# Nanobody design against UPF0102 protein F8C82_14500

Target, the UPF0102 protein F8C82_14500 from Flavobacteriia: MKNTKQNIGSEGENLAATHLKSLGYEIIGRNLRIKNDELDILAKDGEMLVFVEVKTRVSDTYGVPEDFVNYQKEQHMIRFAENYIFENDWRGESRFDIVAVHYQGRNTVLRHIVDAFYPSA

Starting binder, a nanobody (VHH): EVQLQASGGGFVQPGGSLRLSCAASGATDNVPATGWFRQAPGKEREFVSAIPWKSPNKHYYADSVKGRFTISRDNSKNTVYLQMNSLRAEDTATYYCAWYGPLSSDLFRFYWGQGTQVTVSS

In silico complex, binder last:
Amino acid sequence: MKNTKQNIGSEGENLAATHLKSLGYEIIGRNLRIKNDELDILAKDGEMLVFVEVKTRVSDTYGVPEDFVNYQKEQHMIRFAENYIFENDWRGESRFDIVAVHYQGRNTVLRHIVDAFYPSA
Amino acid sequence: EVQLQASGGGFVQPGGSLRLSCAASGATDNVPATGWFRQAPGKEREFVSAIPWKSPNKHYYADSVKGRFTISRDNSKNTVYLQMNSLRAEDTATYYCAWYGPLSSDLFRFYWGQGTQVTVSS
């Protein structure tokens, strides 16, 4: 298994998608782009549309990764979601999640931050 | 620390069957093995099948293996099985079992076993 930054990022997205599937989410798309905005994973949790950003980190230490606690909202995700909802006439509920993947040698720690931020009105 | 031992790989002709098993040992109380992944040379590790911790009666499969593979789990033995039928050349890969579960309300961990090689060729 390659451990370059690019390969780790792609594997991180695969692990995040696997996590979401294990929760019963339907994966609608991955690596989506509208204009200049990107989204890592688009999913549904029942009737809820979920916009997911995947963050990947590598560490030499084992333990709970403290980096995962301070994620800030991402304007590009908000713009993507606004455009997606408009283009598809989505009338249901939606939310923003962050999935942080931290590699620790042979172990991988994942934090799923449900409803990680809320767009301003 | 959880240790996972995957076994049951081998060489098989297209259309054949294999049964993989993965036994967990070490500090395994309340930490069941949850799924299977595979990696072919030069490709990313991909999802094969899982039993979700929140809905253990639901079994999930990658589209490429639906109808051919069956996952099962024996909680009393901390063992996960993957029955692979109607094998194809594209199923050739190293198969990894993974324990995957919550550490807290929003923190989860993948524990990976040693892989077992499955080779499907005529």

The site combined two elements of the target. One was a helical surface made up of S10, E11, N14, L15, T18, H19, K21, S22 and L23. The other was a strand running through N107, T108, V109, L110, R111 and H112, preceded by the loop residue R106.

Residues are numbered sequentially along each chain, with no antibody numbering scheme. Because the two chains share many numbers, target residues are marked as such below, and all others belong to the binder. Nothing here was measured: the structures were computed, and every effect on binding was a judgment drawn from how a predictive model rated the interface.

Each variant carried one or more swaps on the parent sequence, meaning the best design up to that point. The first parent sequence was the starting nanobody, which could not be placed on the target with confidence.

## CDR3 positions 106 and 107

L107E put a negative charge in place of a CDR3 leucine whose contacts were unknown, given the uncertain starting pose. The variant was predicted to bind more weakly and was dropped. It had no dependable pose either, so contacts could not explain the loss.

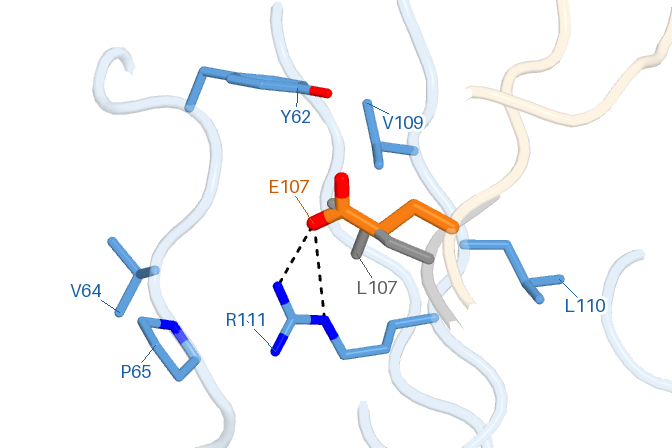
Close-up of L107E, with the old side chain in gray, the new one in orange, and target residues including V64, P65, V109 and R111 in blue. Each close-up shows one of several predicted models, with close polar atoms joined by dashes; the text follows the consensus of the predictions, so the two can differ.

L107P exchanged the same leucine, still without assigned partners, for proline. Binding was predicted to be weaker than for the parent sequence, and the placement stayed uncertain. Proline restricts the backbone and lacks an amide hydrogen to donate, either of which might have hindered this loop, although there was no reliable structure to confirm it.

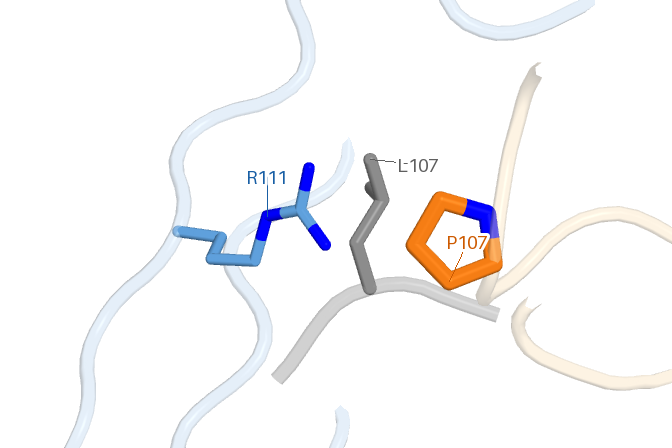
L107P near target R111, with the old binder laid onto the new pose.

One residue earlier, D106L replaced an aspartate, also of unknown contacts, with a hydrophobic side chain. This variant too was predicted to bind more weakly. No trustworthy pose emerged, which left only the tentative inference that a polar residue suited position 106 better.

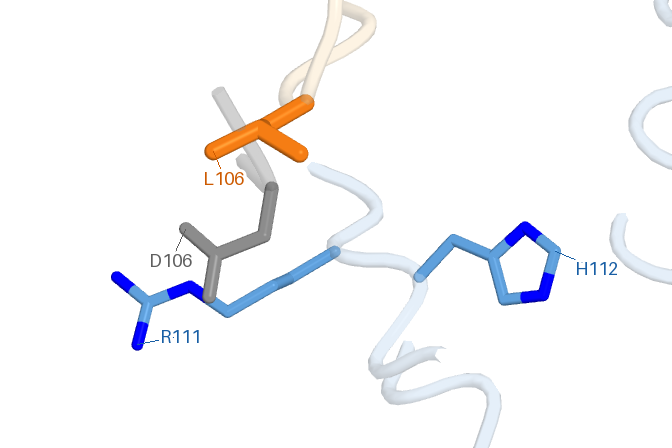
D106L shown with target R111 and H112.

L107G removed the side chain of the unplaced leucine altogether. The prediction was again for weaker binding, and the starting nanobody remained the parent sequence. The pose was still unresolved. Glycine offers little surface to bury and makes a loop more flexible, so either effect may have contributed.

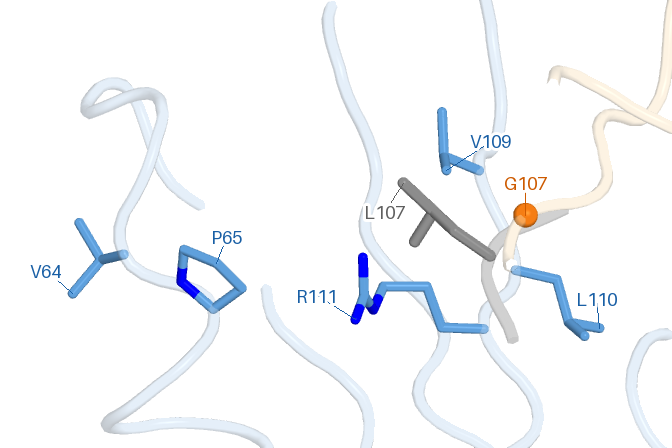
L107G shown with target V64, P65, V109, L110 and R111.

## CDR1 and CDR3 along the target helix and strand

A33L enlarged a CDR1 alanine for which no contacts could be assigned. The variant was predicted to bind more tightly and became the parent sequence. There was now a pose to interpret, in which L33 rested against T18 and S22 of the target helix. Those two small residues sit about one helical turn apart, and leucine probably covered a surface between them that alanine was too short to reach.

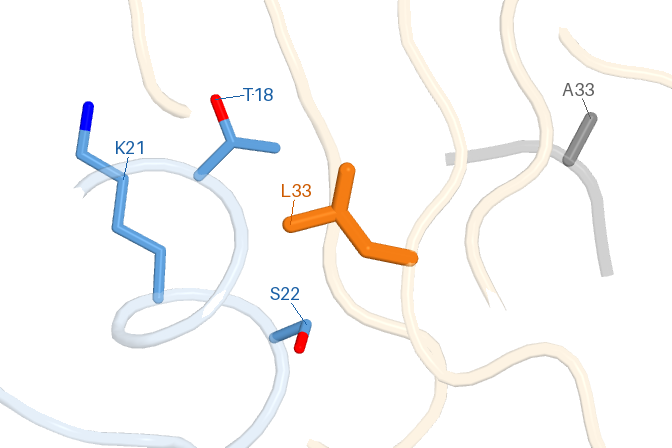
A33L beside target T18, K21 and S22, with the old binder laid onto the new pose.

P32L+Y100D changed two loops together. P32 in CDR1 had made no consistent contact with the target, whereas Y100 in CDR3 had hydrogen-bonded to target H19 and lain against target H19 and S22. The pair was predicted to bind more weakly and was not kept. The pose became uncertain again. Trading a well-engaged aromatic ring for a short acid was a plausible cause, but this variant alone could not separate the two swaps.

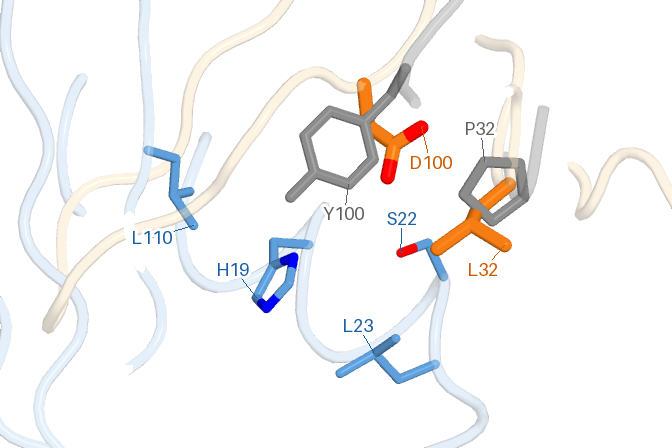
P32L+Y100D with target H19, S22, L23 and L110, the variant laid onto the earlier design's pose.

F108Y added a hydroxyl to a CDR3 phenylalanine that spanned both halves of the site. Its ring had contacted target H19 on the helix and target L110 on the strand, and its backbone had hydrogen-bonded to that of target L110. Predicted binding was about the same, so F108 stayed. Tyrosine reproduced all of these contacts, suggesting that the ring and backbone did the work and the hydroxyl was merely tolerated.

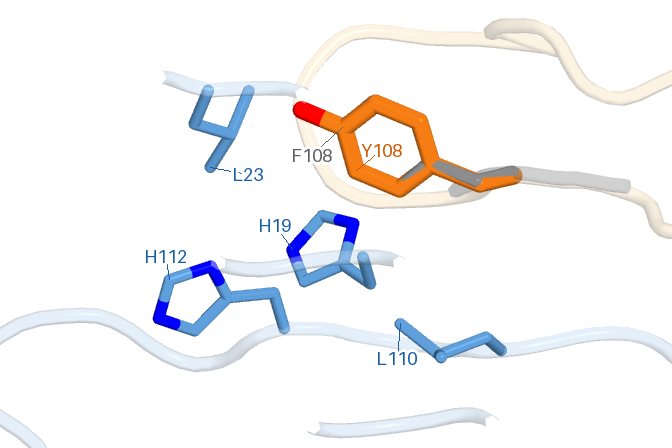
F108Y among target H19, L23, L110 and H112.

Y100N substituted a small amide for the tyrosine that had hydrogen-bonded to target H19 and covered target H19 and S22. This variant was predicted to bind far more weakly and was discarded. It could no longer be positioned reliably. Asparagine can form hydrogen bonds, so polarity alone seemed insufficient here, and the reach and flat surface of a ring were probably needed to engage the target histidine.

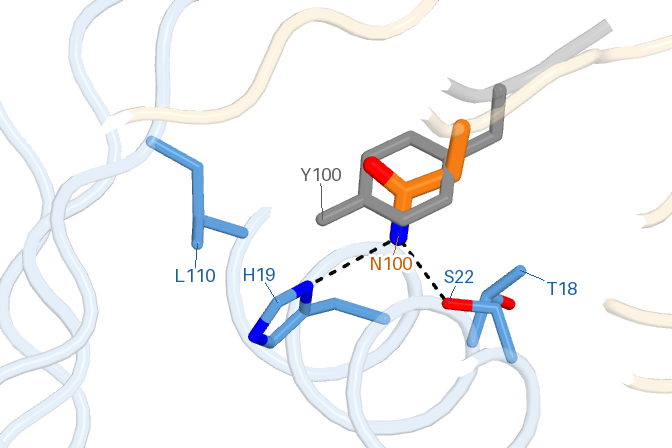
Y100N shown with target T18, H19, S22 and L110.

L107I introduced an isomer of the leucine, which in the current parent sequence lay against target V109 and R111. The swap left predicted binding essentially unchanged and was not carried forward. Isoleucine kept the contact with target R111 but met target V64 and P65 in place of V109, while framework E44 gained a hydrogen bond to target S10. The two packing arrangements appeared to be of similar value.

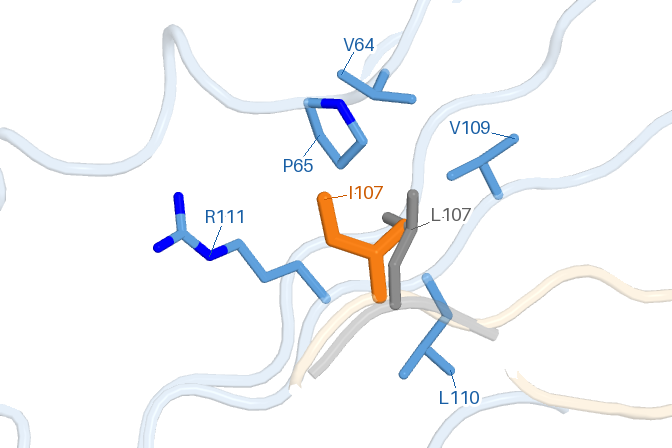
L107I among target V64, P65, V109, L110 and R111.

P32L was then made on its own, replacing the CDR1 proline that had no lasting target contact. The variant was predicted to bind far more tightly and took over as the parent sequence, which now carried P32L+A33L. L32 only grazed target S22 and L23, too little to explain so large a gain. Elsewhere, framework R45 gained a salt bridge and a backbone hydrogen bond to target E11. Removing the rigid proline may have let CDR1 relax and the nanobody sit better along the helix. The result also pointed to Y100D as the likely source of the loss in P32L+Y100D.

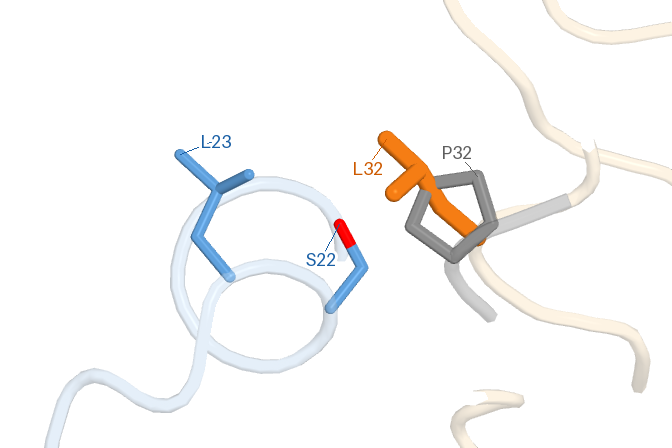
P32L next to target S22 and L23.

## Polar and charged residues of CDR3

D106E lengthened an acidic side chain by one methylene. The aspartate had leaned on target R111, formed a salt bridge with it, and made a main-chain hydrogen bond to the backbone of target H112. No real change in binding was predicted, and D106 was retained. Glutamate preserved the salt bridge and the backbone bond but gave up the close packing, so the exact length of the acid seemed to matter little.

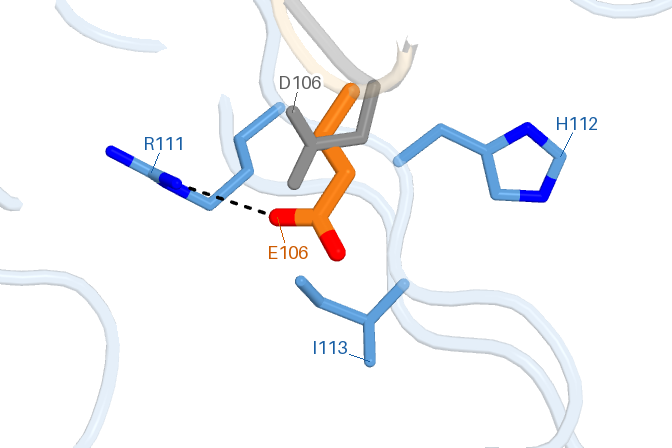
D106E beside target R111, H112 and I113.

Y100H+R109V altered two CDR3 residues. Y100 had held its hydrogen bond to target H19 and its contacts with target H19 and S22, while R109 had only brushed target N107 and T108. Together the swaps were predicted to make the nanobody bind more tightly, and both entered the parent sequence.

H100 still hydrogen-bonded to target H19 and lay against it, though it no longer reached target S22. V109 was as lightly engaged as the arginine had been. New contacts appeared nearby, with F108 meeting target H112, and both Y111 and W112 meeting target N107. Histidine probably served where asparagine and aspartate had not because it retained a ring able to hydrogen-bond. Valine favors strand conformations and may have helped CDR3 align with the target strand. Neither swap was tested alone, so the gain could be credited only to the pair.

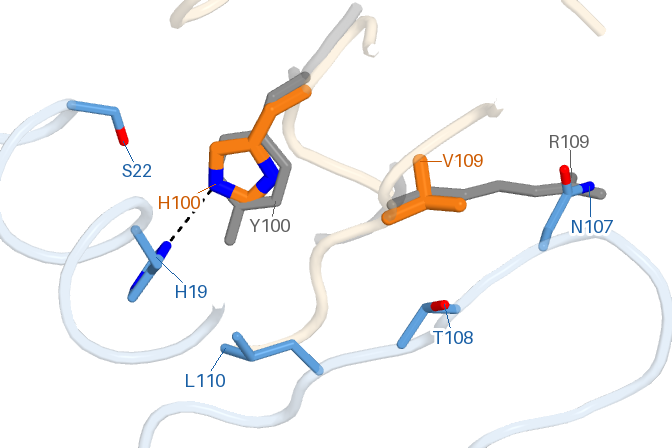
Y100H+R109V with target H19, S22, N107, T108 and L110.

## Across the three CDRs

K58V+D106E combined a swap at a CDR2 lysine that had no regular target partner with the longer acid at position 106. As before, D106 had packed and paired with target R111 and bonded to the backbone of target H112. The variant was predicted to bind about as tightly as the parent sequence and was set aside. V58 made no stable contact either. This time E106 kept only the backbone bond, while the backbone of G113 gained a hydrogen bond to target R106. The salt bridge therefore looked dispensable, although the other changes might have offset its loss.

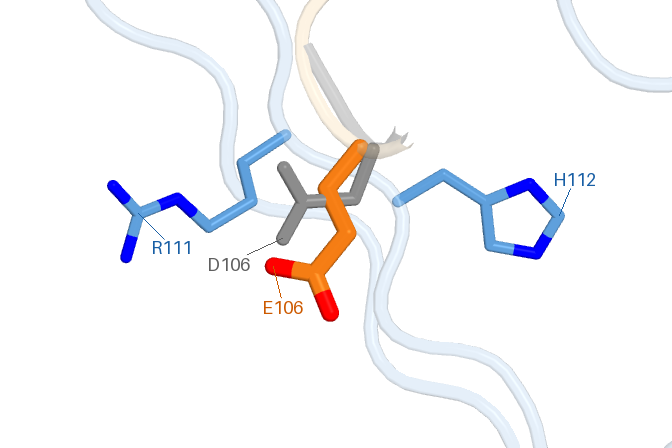
The D106E swap shown with target R111 and H112.

L33I+Y111W reshaped the leucine lying on target T18 and S22 and enlarged the CDR3 tyrosine lying on target N107. Predicted binding held level, and neither swap was adopted. I33 contacted the same two helix residues, whereas W111 made only marginal contact with target N107. In the framework, F47 gained a contact with target N14 and F37 lost one with target T18. These small shifts may have balanced out, with isoleucine apparently an adequate stand-in for leucine.

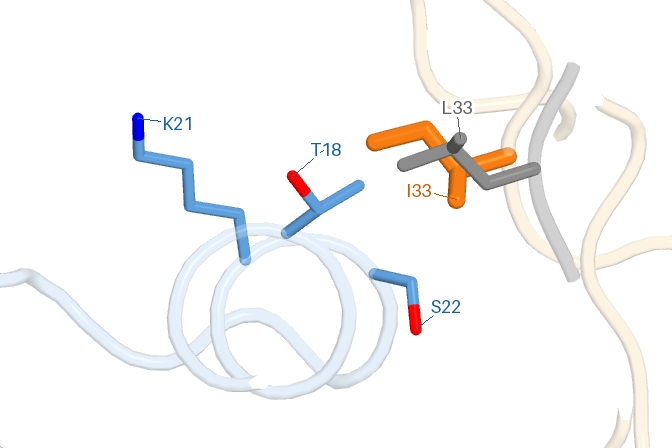
The L33I swap beside target T18, K21 and S22.

D106N+F108Y neutralized the aspartate that had paired with target R111 and added a hydroxyl to the ring that had touched target H19, L110 and H112. Both old residues had also made backbone hydrogen bonds to the target strand. The computed effect on binding was negligible, and the parent sequence stood. N106 lost its interactions with target R111 but kept the backbone bond to target H112, and Y108 kept every contact of the phenylalanine. Since F108Y had been neutral in an earlier background, this supported the inference that the charge at position 106 was not essential.

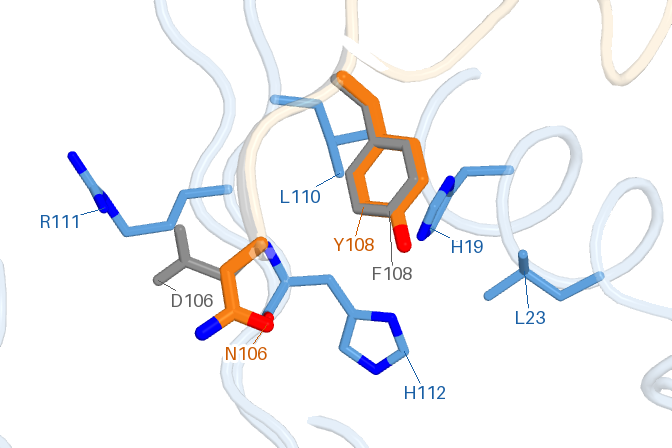
D106N+F108Y with target H19, L23, L110, R111 and H112.

K58I placed a branched hydrophobic residue at the CDR2 lysine, which had no persistent contact with the target. The variant was predicted to bind neither more tightly nor more weakly, so the lysine remained. Isoleucine found no partner either, most likely because the position lay outside the interface.

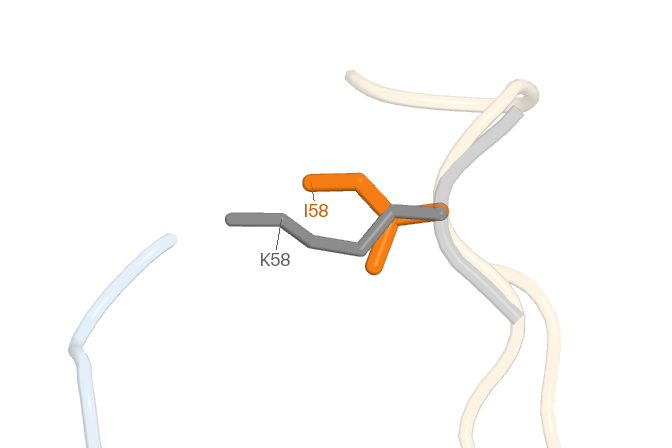
K58I, with no target residue close enough to be drawn.

L107R brought a positive charge to the position where leucine had rested on target V109 and R111. Binding was predicted to stay much as it was, and the swap was not kept. Arginine lost the contact with target V109 but still lay against target R111, despite the nearness of their like charges. E44 also gained a hydrogen bond to the backbone of target S10. The long aliphatic part of arginine may have replaced some of the leucine's packing, and the new bond may have offset some repulsion.

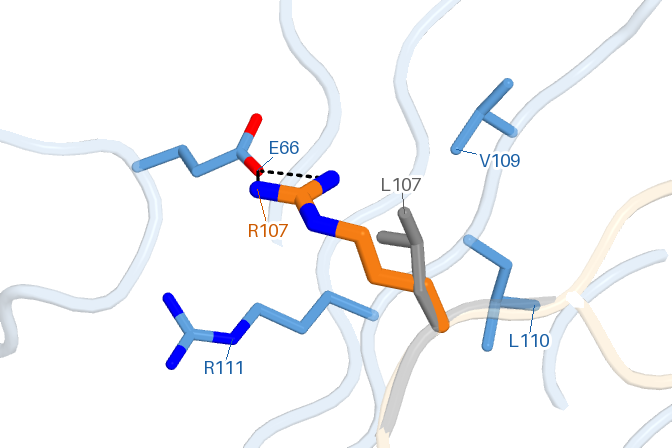
L107R among target E66, V109, L110 and R111.

L33F put an aromatic ring in place of the CDR1 leucine that had covered target T18 and S22. The variant was predicted to bind more weakly, and L33 was retained. Phenylalanine touched the same two residues, so its partners alone did not explain the loss. Taken with the alanine, leucine and isoleucine results, it suggested a preference for medium size, with the rigid ring perhaps too bulky to sit well against the helix.

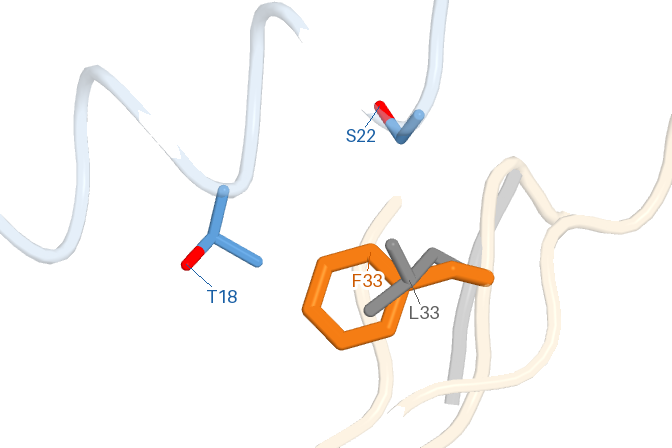
L33F next to target T18 and S22.

## The whole interface

The best design carried P32L+A33L+Y100H+R109V. It was predicted to bind far more tightly than the starting nanobody, and its interface was modelled with confidence.

Final sequence: EVQLQASGGGFVQPGGSLRLSCAASGATDNVLLTGWFRQAPGKEREFVSAIPWKSPNKHYYADSVKGRFTISRDNSKNTVYLQMNSLRAEDTATYYCAWHGPLSSDLFVFYWGQGTQVTVSS

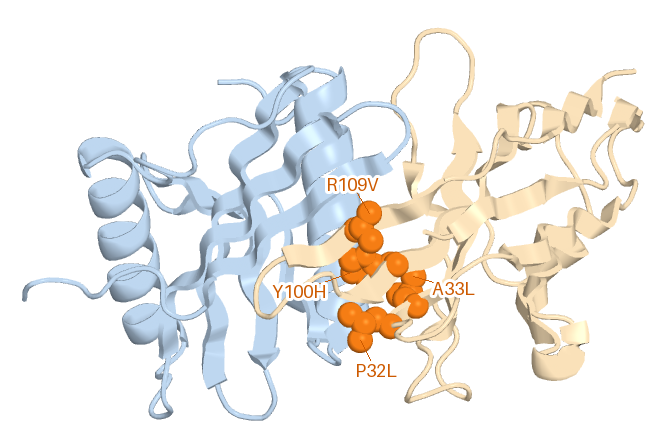
The whole final complex, with the target in pale blue, the binder in pale orange, and the side chains that differ from the start as orange spheres.

The predictions favored a binder that engaged the target strand and helix together. Along the strand, D106, F108 and F110 made backbone hydrogen bonds to target H112, L110 and T108 respectively, a pattern typical of antiparallel pairing. L107 covered target V109 and R111, Y111 and W112 met target N107, and W112 also hydrogen-bonded to target T108. Aromatic side chains from this stretch reached across to the helix: F108 to target H19, F110 to target L15 and T18, and W112 to target L15.

The helix was further held by L33 on target T18 and S22 and by H100 on target H19. The framework added F37 on target L15 and T18, E44 on target S10, Y60 on target K21, and a salt bridge from R45 to target E11. These framework residues and F110 were never varied, so their importance was inferred from contacts alone.

Among the positions tested, the predictions favored a medium aliphatic residue at 33, leucine over proline at 32, and a hydrogen-bonding ring at 100, with histidine there doing best in combination with valine at 109. They accepted phenylalanine or tyrosine at 108, an acid or asparagine at 106, and leucine, isoleucine or arginine at 107, and were indifferent to the swaps at 58. They disfavored alanine or phenylalanine at 33 and short polar side chains at 100. On weaker evidence, gathered before there was a reliable pose, they also argued against leucine at 106 and glutamate, proline or glycine at 107.